Editing a minibinder against a DUF2267 protein from Zoogloea

The target, a DUF2267 domain-containing protein from Zoogloea sp.: MSTPVLDPASASTLRQRSCAGVLRCALLGNLQDAAEAIGRCVAGHDRDTVLALPALREEIMASLEVMRESVMALPEADKADMPDVPWAAWEGLRLVVGGSAREWRDQVWTVIHELVPTTLQGVTRHLGLLNGRPTVKRNSQPTKLPPGRVS

The starting design, a 90-residue minibinder: MKKKSKEEVAREVLREVYDNLKEMLNNPEYANITVEELAEEEFALAEEYEEEYGVDLSNEVYAEVLKLVLRYKWKVRRIQRKKKKKKKKR

In silico complex, binder last:
Amino acid sequence: MSTPVLDPASASTLRQRSCAGVLRCALLGNLQDAAEAIGRCVAGHDRDTVLALPALREEIMASLEVMRESVMALPEADKADMPDVPWAAWEGLRLVVGGSAREWRDQVWTVIHELVPTTLQGVTRHLGLLNGRPTVKRNSQPTKLPPGRVS
Amino acid sequence: MKKKSKEEVAREVLREVYDNLKEMLNNPEYANITVEELAEEEFALAEEYEEEYGVDLSNEVYAEVLKLVLRYKWKVRRIQRKKKKKKKKR
């Protein structure tokens, strides 16, 4: 399969700027942003209610598309650096369109409640390691701090 | 050379990129632009700001630009799918 040769000028600029670091940061940033948007939509709702609201449903589905597209675009070398992320689940993801509305909602619920948070956790941990920060959350209400916890 | 901080230049670049992409959403002239072509245009915009203000924007800023370009292209595709689906309904 031939790669497009549509960007001779981009070879000098895009390759300098879209080296593995720039492209990876853009795609991982999109994964984080979309996963966090989904989390906000899911908060306070359950399997039966979250997709009943058209505005939430549209934002969830658009964000899932961003996540899947980001996974499909991410180079394999970058995926290999994050083996805890279930890349294969994204690559094989199929939402049954012709099935019942309940079957579709159950499939989407499993994705937004399990796959999305797992992916966010893995990406965020990886980015935290790059910044040299621990992934441990601060306790918001310490009474007395033993070593290793801050609020 | 104009004088602005690196951080202010970065914010102006990202605002202009965002505004450009938002204006393009319903412009059929841009319906077929590739991610590579659009990224080159918006990177070139960022490079013009670097030259004009004598700053060196970080790869993080260029990653943010690319993030916006990708979101735009996926959004255009989603809008086009909705229009296609709407045409097929009776």

The site was largely helical, with a nonpolar patch around target Val22, Leu23 and Ala26 and an acidic stretch including Glu65 and Glu69. The binder's third helix spanned both, laying Ala63 and Leu66 on the patch and offering Arg77, Arg78 and Arg81 to the glutamates. Between them sat binder Lys67, Arg71 and Trp74. Every structure and binding outcome here was predicted by computer, and none was measured. Each candidate was made from, and compared with, the best design up to that point, the working design.

In simulations of the complex, p.Phe43Trp bound about as favorably as the working design. Phe43, on the binder's second helix, had no consistent contact with the target. The larger indole only grazed target Val22 as the pose shifted, presumably burying too little surface to matter.

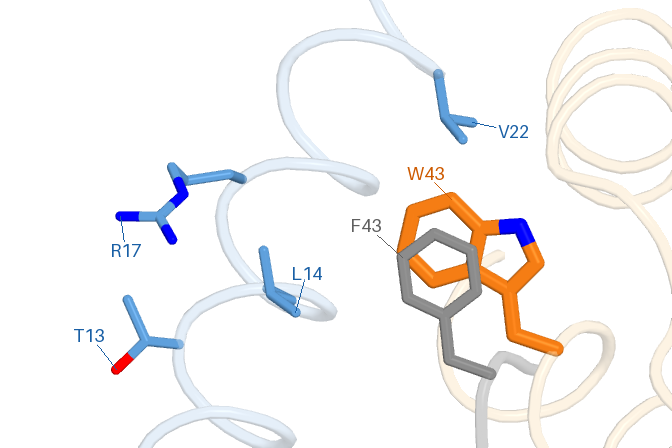
The p.Phe43Trp edit near target Arg17 and Val22, with the old side chain gray, the new one orange and target residues blue. These views use one predicted model apiece and draw its polar contacts as dashes; only those that persist from model to model count as bonds in the text.

The binder carrying p.Asn59Met showed essentially no change in predicted affinity. Asn59, on the third helix, rested against target Val22. Methionine kept that contact and reached Gly21, while the binder moved and its Ala63 picked up target Ala26. A flexible nonpolar chain suits such a surface, but the extra packing brought no evident return.

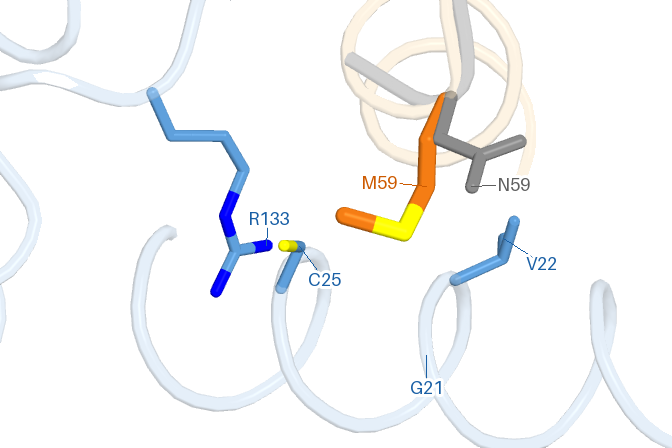
The p.Asn59Met edit beside target Gly21, Val22 and Cys25, with the old binder laid onto the new pose.

The p.Leu66Val variant looked like a far worse binder in the predictions. Leu66 reached from the third helix to target Val22, Leu23 and Ala26, whereas valine, in a shifted pose, held only Ala26. Shorter and branched close to the backbone, it probably could not fit the nonpolar patch as leucine did.

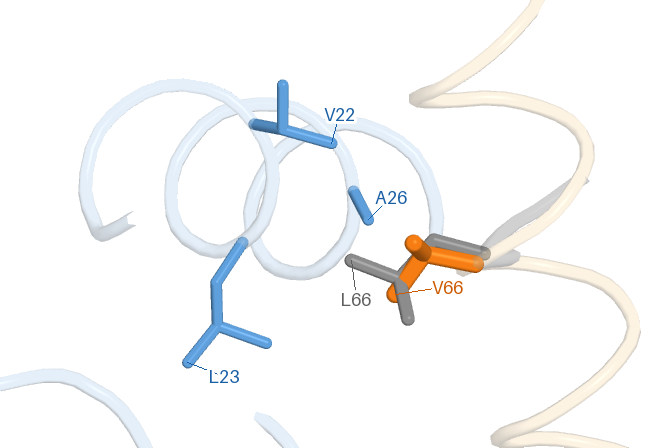
The p.Leu66Val edit against target Val22, Leu23 and Ala26, with the old binder laid onto the new pose.

I'd call p.Leu66Phe a heavy loser for predicted binding. The ring kept all of leucine's partners and added target Cys19, so lost contacts could not explain it. With both a smaller and a larger hydrophobe failing, I inferred that this spot selected for shape as well as greasiness.

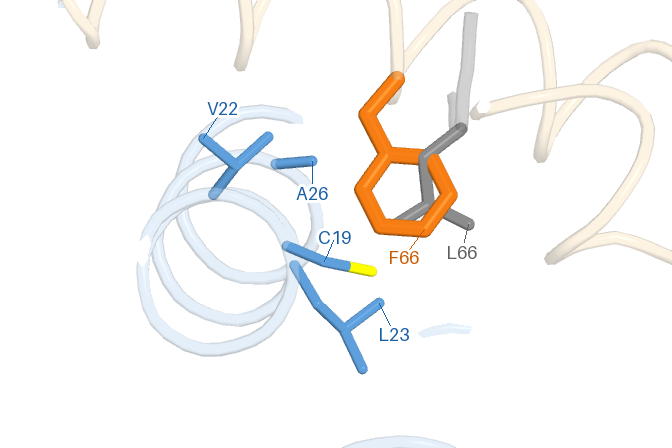
The p.Leu66Phe edit among target Cys19, Val22, Leu23 and Ala26.

Once p.Glu47Phe was introduced, the modelled interaction weakened sharply. Glu47, on the second helix, had no stable partner on the target, yet the variant could not be placed with confidence. Trading a carboxylate for a bulky ring may have disturbed the binder or its approach, but the contacts gave no explanation.

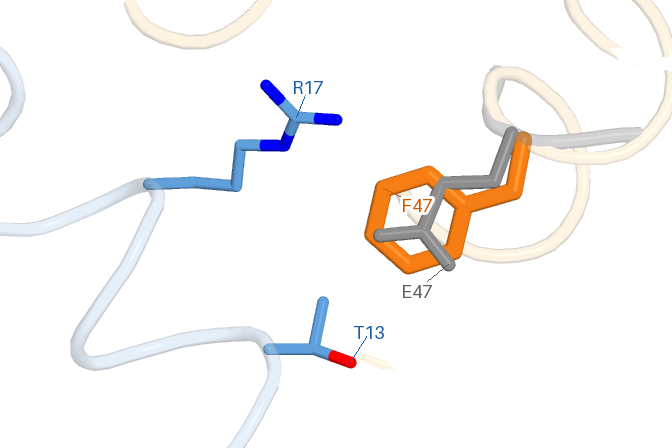
The p.Glu47Phe edit near target Thr13 and Arg17, with the variant laid onto the earlier design's pose.

With p.Leu70Ala, computed affinity worsened greatly. Leu70, a turn along from Leu66, only brushed target Ala26, Leu27 and Asn30, but with alanine there was no reliable pose. Leucine's bulk may have filled space between the partners or supported the binder's own fold, doing more than its light contacts suggested.

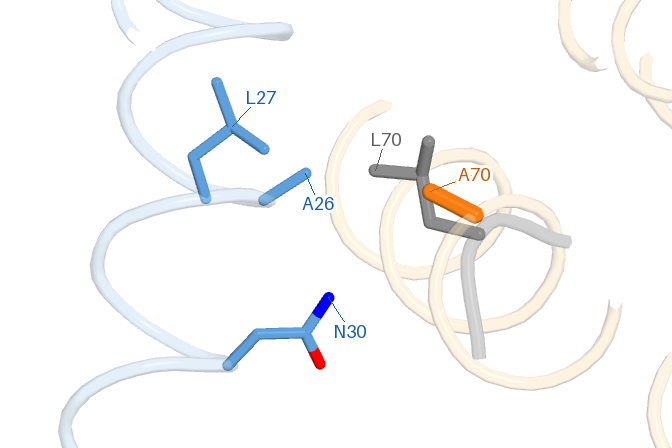
The p.Leu70Ala edit facing target Ala26, Leu27 and Asn30, with the variant laid onto the earlier design's pose.

The p.Lys67Trp variant bound far less favorably in simulation. Lys67 ran from the third helix across target Ala26, Gly29 and Asn30 and ended in a salt bridge with Asp33. Tryptophan yielded no trustworthy pose. It could not make that ion pair, and its rigid ring was probably too broad for the track lysine followed.

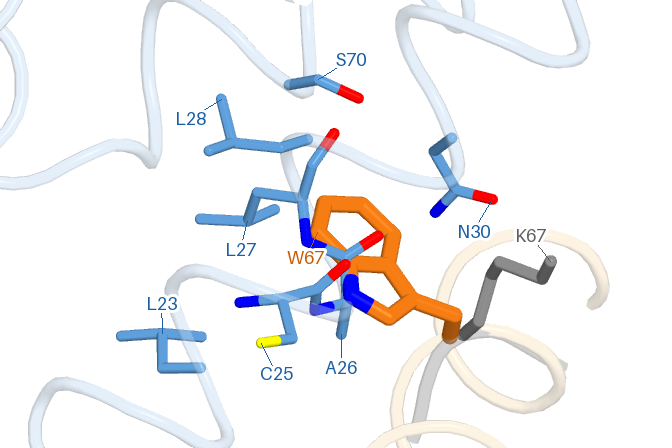
The p.Lys67Trp edit near target Ala26, Leu27 and Asn30, with the variant laid onto the earlier design's pose.

Relative to the working design, the binder carrying p.Asn20Tyr showed a gain in predicted affinity. Neither asparagine nor tyrosine at this first-helix position held a persistent target contact. The pose changed, however, and binder Arg78 gained a salt bridge with target Glu58. I read the benefit as indirect, perhaps a better seating of the third helix, though how tyrosine caused it was unclear. This candidate became the working design.

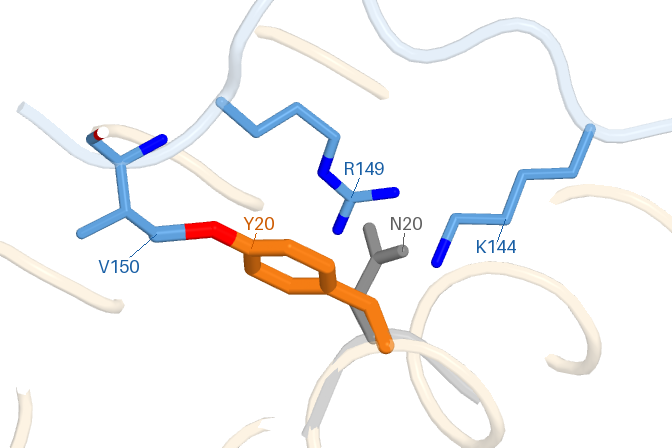
The p.Asn20Tyr edit near target Lys144, Arg149 and Val150, with the old binder laid onto the new pose.

On that background, p.Arg78Tyr looked like a worse binder in the models. Arg78, late in the third helix, paired with target Glu58 and Glu65 while lying against Met61 and Ala62. In a shifted pose, tyrosine preserved the packing and hydrogen-bonded to Glu58, but both salt bridges went. A neutral hydroxyl was apparently a poor substitute for a positive charge among these carboxylates.

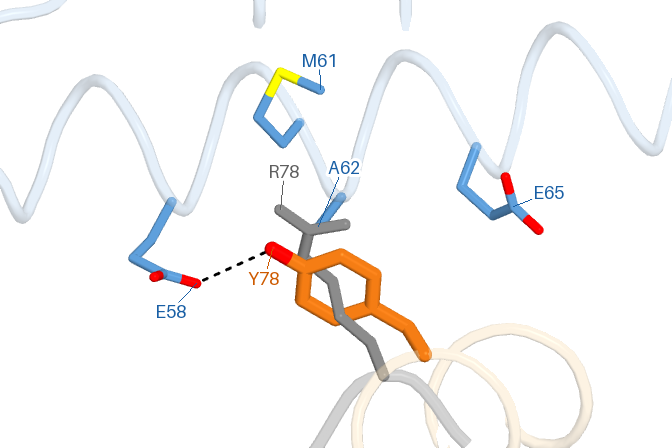
The p.Arg78Tyr edit among target Glu58, Met61, Ala62 and Glu65.

I'd call p.Ala39Gln neutral for predicted binding. Although the pose moved, neither alanine nor the longer, polar glutamine engaged the target from this second-helix position. Both sit comfortably in helices, so there was probably little to gain or lose.

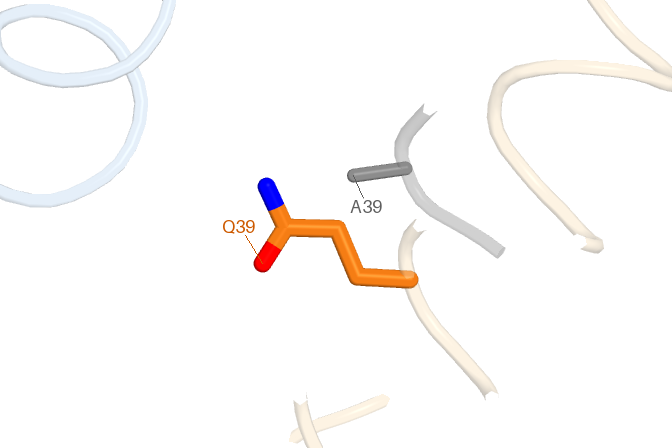
The p.Ala39Gln edit, with no target residue close enough to draw.

After p.Glu47Asp went in, the modelled interaction persisted at about the same strength. The pose shifted, and aspartate, like glutamate, found no lasting target partner. Set beside the phenylalanine result, this suggested that the position accepted a shorter chain and cared more about staying acidic or avoiding a large hydrophobe.

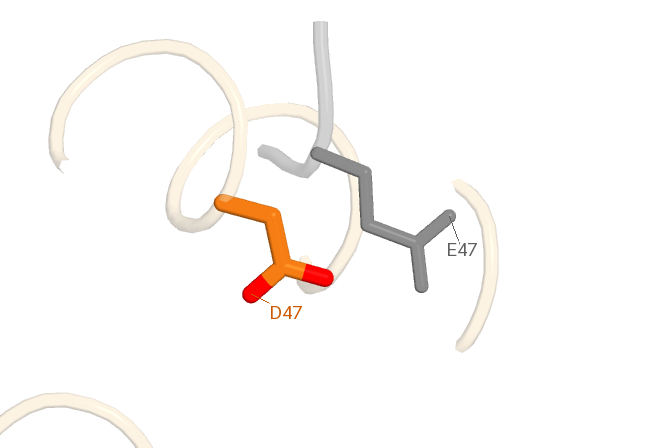
The p.Glu47Asp edit, with no target residue near enough to show.

For p.Arg15Glu, computed affinity was maintained. This reversed a charge on the first helix and altered the pose, but neither side chain held on to the target. Without a steady partner, the sign of the charge seemed to matter little.

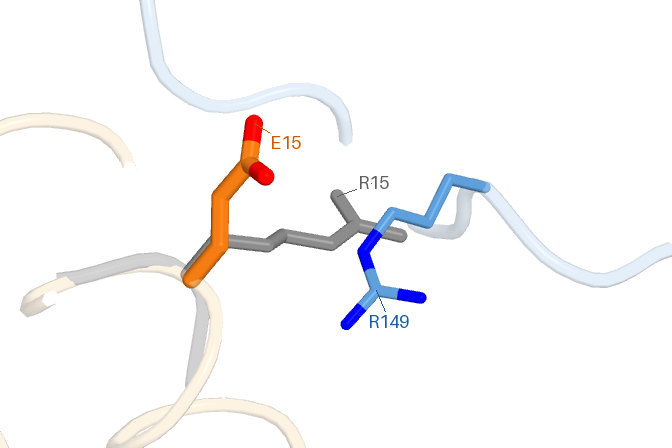
The p.Arg15Glu edit near target Arg149, with the old binder laid onto the new pose.

In simulation, p.Asn59Ser bound about as favorably as the working design. Where asparagine had leaned on target Val22, the smaller serine scarcely reached it, and the binder resettled. Since methionine's added packing had not helped either, this contact was probably peripheral.

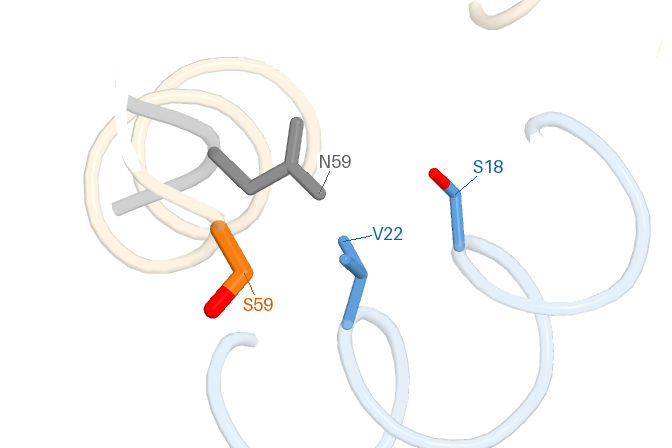
The p.Asn59Ser edit beside target Ser18 and Val22.

The binder carrying p.Glu16Asp showed no real change in predicted affinity. Glu16, on the first helix, had lacked a regular partner, while aspartate formed a salt bridge with target Arg149 in a shifted pose. That arginine lay in a loop near the target's C-terminus, where mobility and competition from water may have left an ion pair worth little.

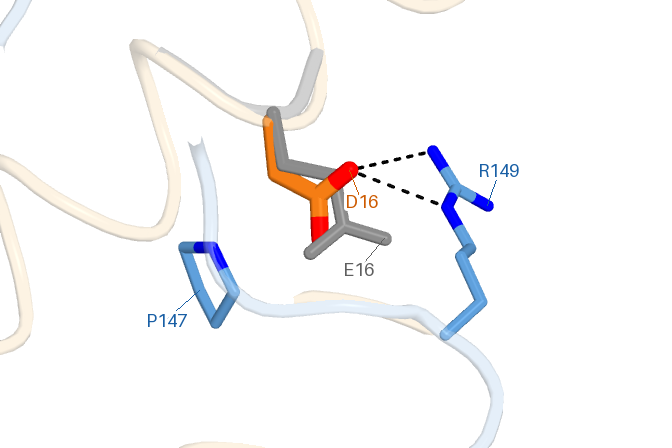
The p.Glu16Asp edit by target Pro147 and Arg149, with the old binder laid onto the new pose.

The p.Glu64Tyr variant looked neither better nor worse as a modelled binder. Glu64 sat on the third helix without engaging the target. With the pose adjusted, tyrosine laid its ring against target Val136, a reasonable nonpolar match, but this too was a loop contact and apparently added little.

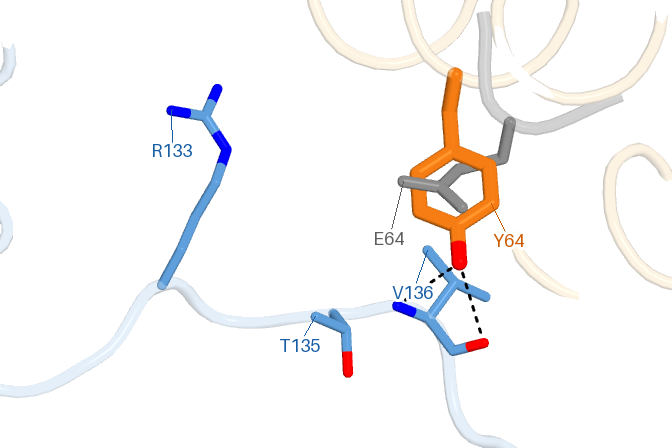
The p.Glu64Tyr edit next to target Arg133, Thr135 and Val136.

I'd call p.Trp74Ile a winner for predicted binding. Trp74 had spread from the middle of the binding helix across target Leu27, Asn30, Val66, Glu69 and Ser70. Isoleucine kept Val66 and Glu69, gave up the rest and added Glu65. The pose shifted, and binder Leu14 met target Val136. My inference was that a compact hydrophobe let the helix settle more comfortably than the broad indole had. The edit joined Tyr20 in the working design.

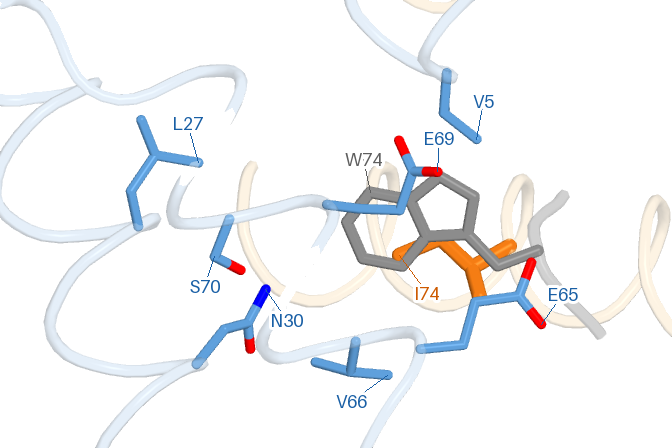
The p.Trp74Ile edit among target Leu27, Asn30, Glu65, Val66, Glu69 and Ser70.

Once p.Asn59Asp was introduced, the computed interaction remained much as it was. Aspartate kept asparagine's contact with target Val22 and added a hydrogen bond to Thr135, while the shifted pose separated binder Leu14 from target Val136. These changes may have offset each other, but tolerance at position 59 was the simpler reading, given methionine and serine.

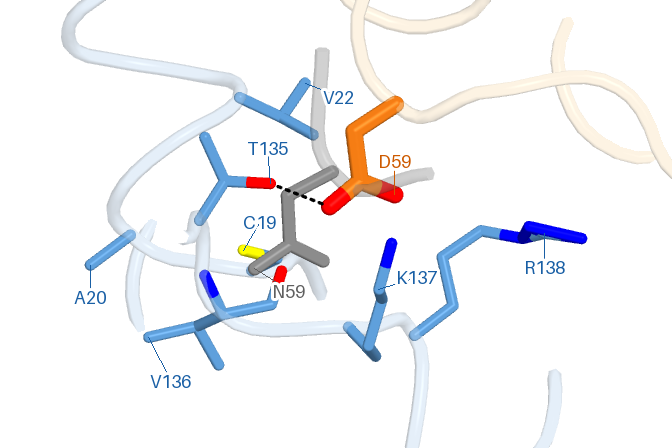
The p.Asn59Asp edit near target Val22, Thr135 and Val136.

With p.Ala44Gly, predicted affinity held level. Neither residue made steady contact with the target from the second helix, and glycine's poorer helix propensity carried no visible cost. The pose moved and binder Leu14 again lost target Val136, which argued against that contact being the source of the gain from Ile74.

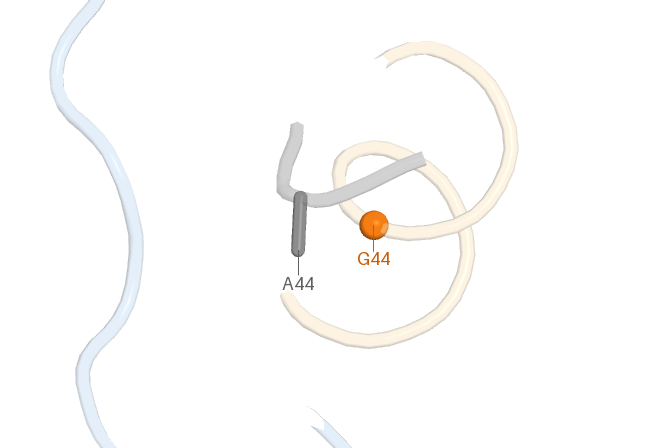
The p.Ala44Gly edit, with no target residue within drawing range.

The best design overall carried p.Asn20Tyr and p.Trp74Ile. It was predicted to bind better than the start, with a confidently modelled interface.

Its sequence: MKKKSKEEVAREVLREVYDYLKEMLNNPEYANITVEELAEEEFALAEEYEEEYGVDLSNEVYAEVLKLVLRYKIKVRRIQRKKKKKKKKR

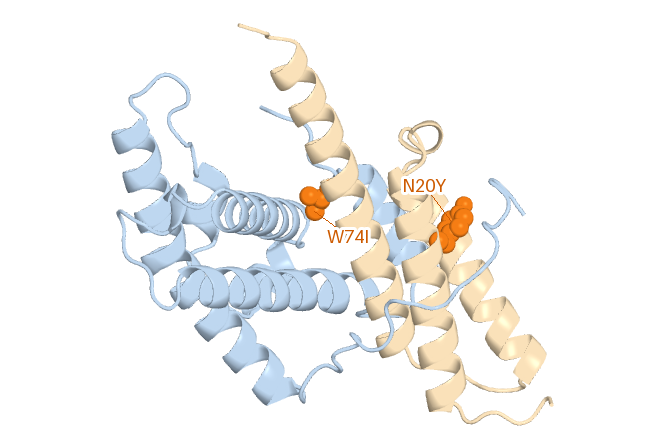
The whole final complex, with the target pale blue, the binder pale orange and the side chains changed from the start as orange spheres.

For this target, the predictions favored a helix running from the nonpolar patch to the acidic stretch. At the patch they favored leucine at binder positions 66 and 70, and a slender cation at 67 to reach target Asp33. Further along, compact isoleucine at 74 suited the surface around target Val66 better than tryptophan, and arginine at 78 suited target Glu58 and Glu65 better than tyrosine. Binder Arg71 hydrogen-bonded to target Asn30, and Arg77, Arg81 and Lys82 supplied further salt bridges to the glutamates, though none of these was tested by an edit. Tyrosine at binder position 20 was favored without any steady contact of its own.

The predictions argued against shrinking either leucine, putting an aromatic ring at binder position 47, 66 or 67, and removing the charge at 78. Position 59 accepted varied chemistry, and new contacts with the target's C-terminal loops earned no clear predicted benefit. Fit and charge pairing along the third helix appeared to matter more than simply touching more of the target.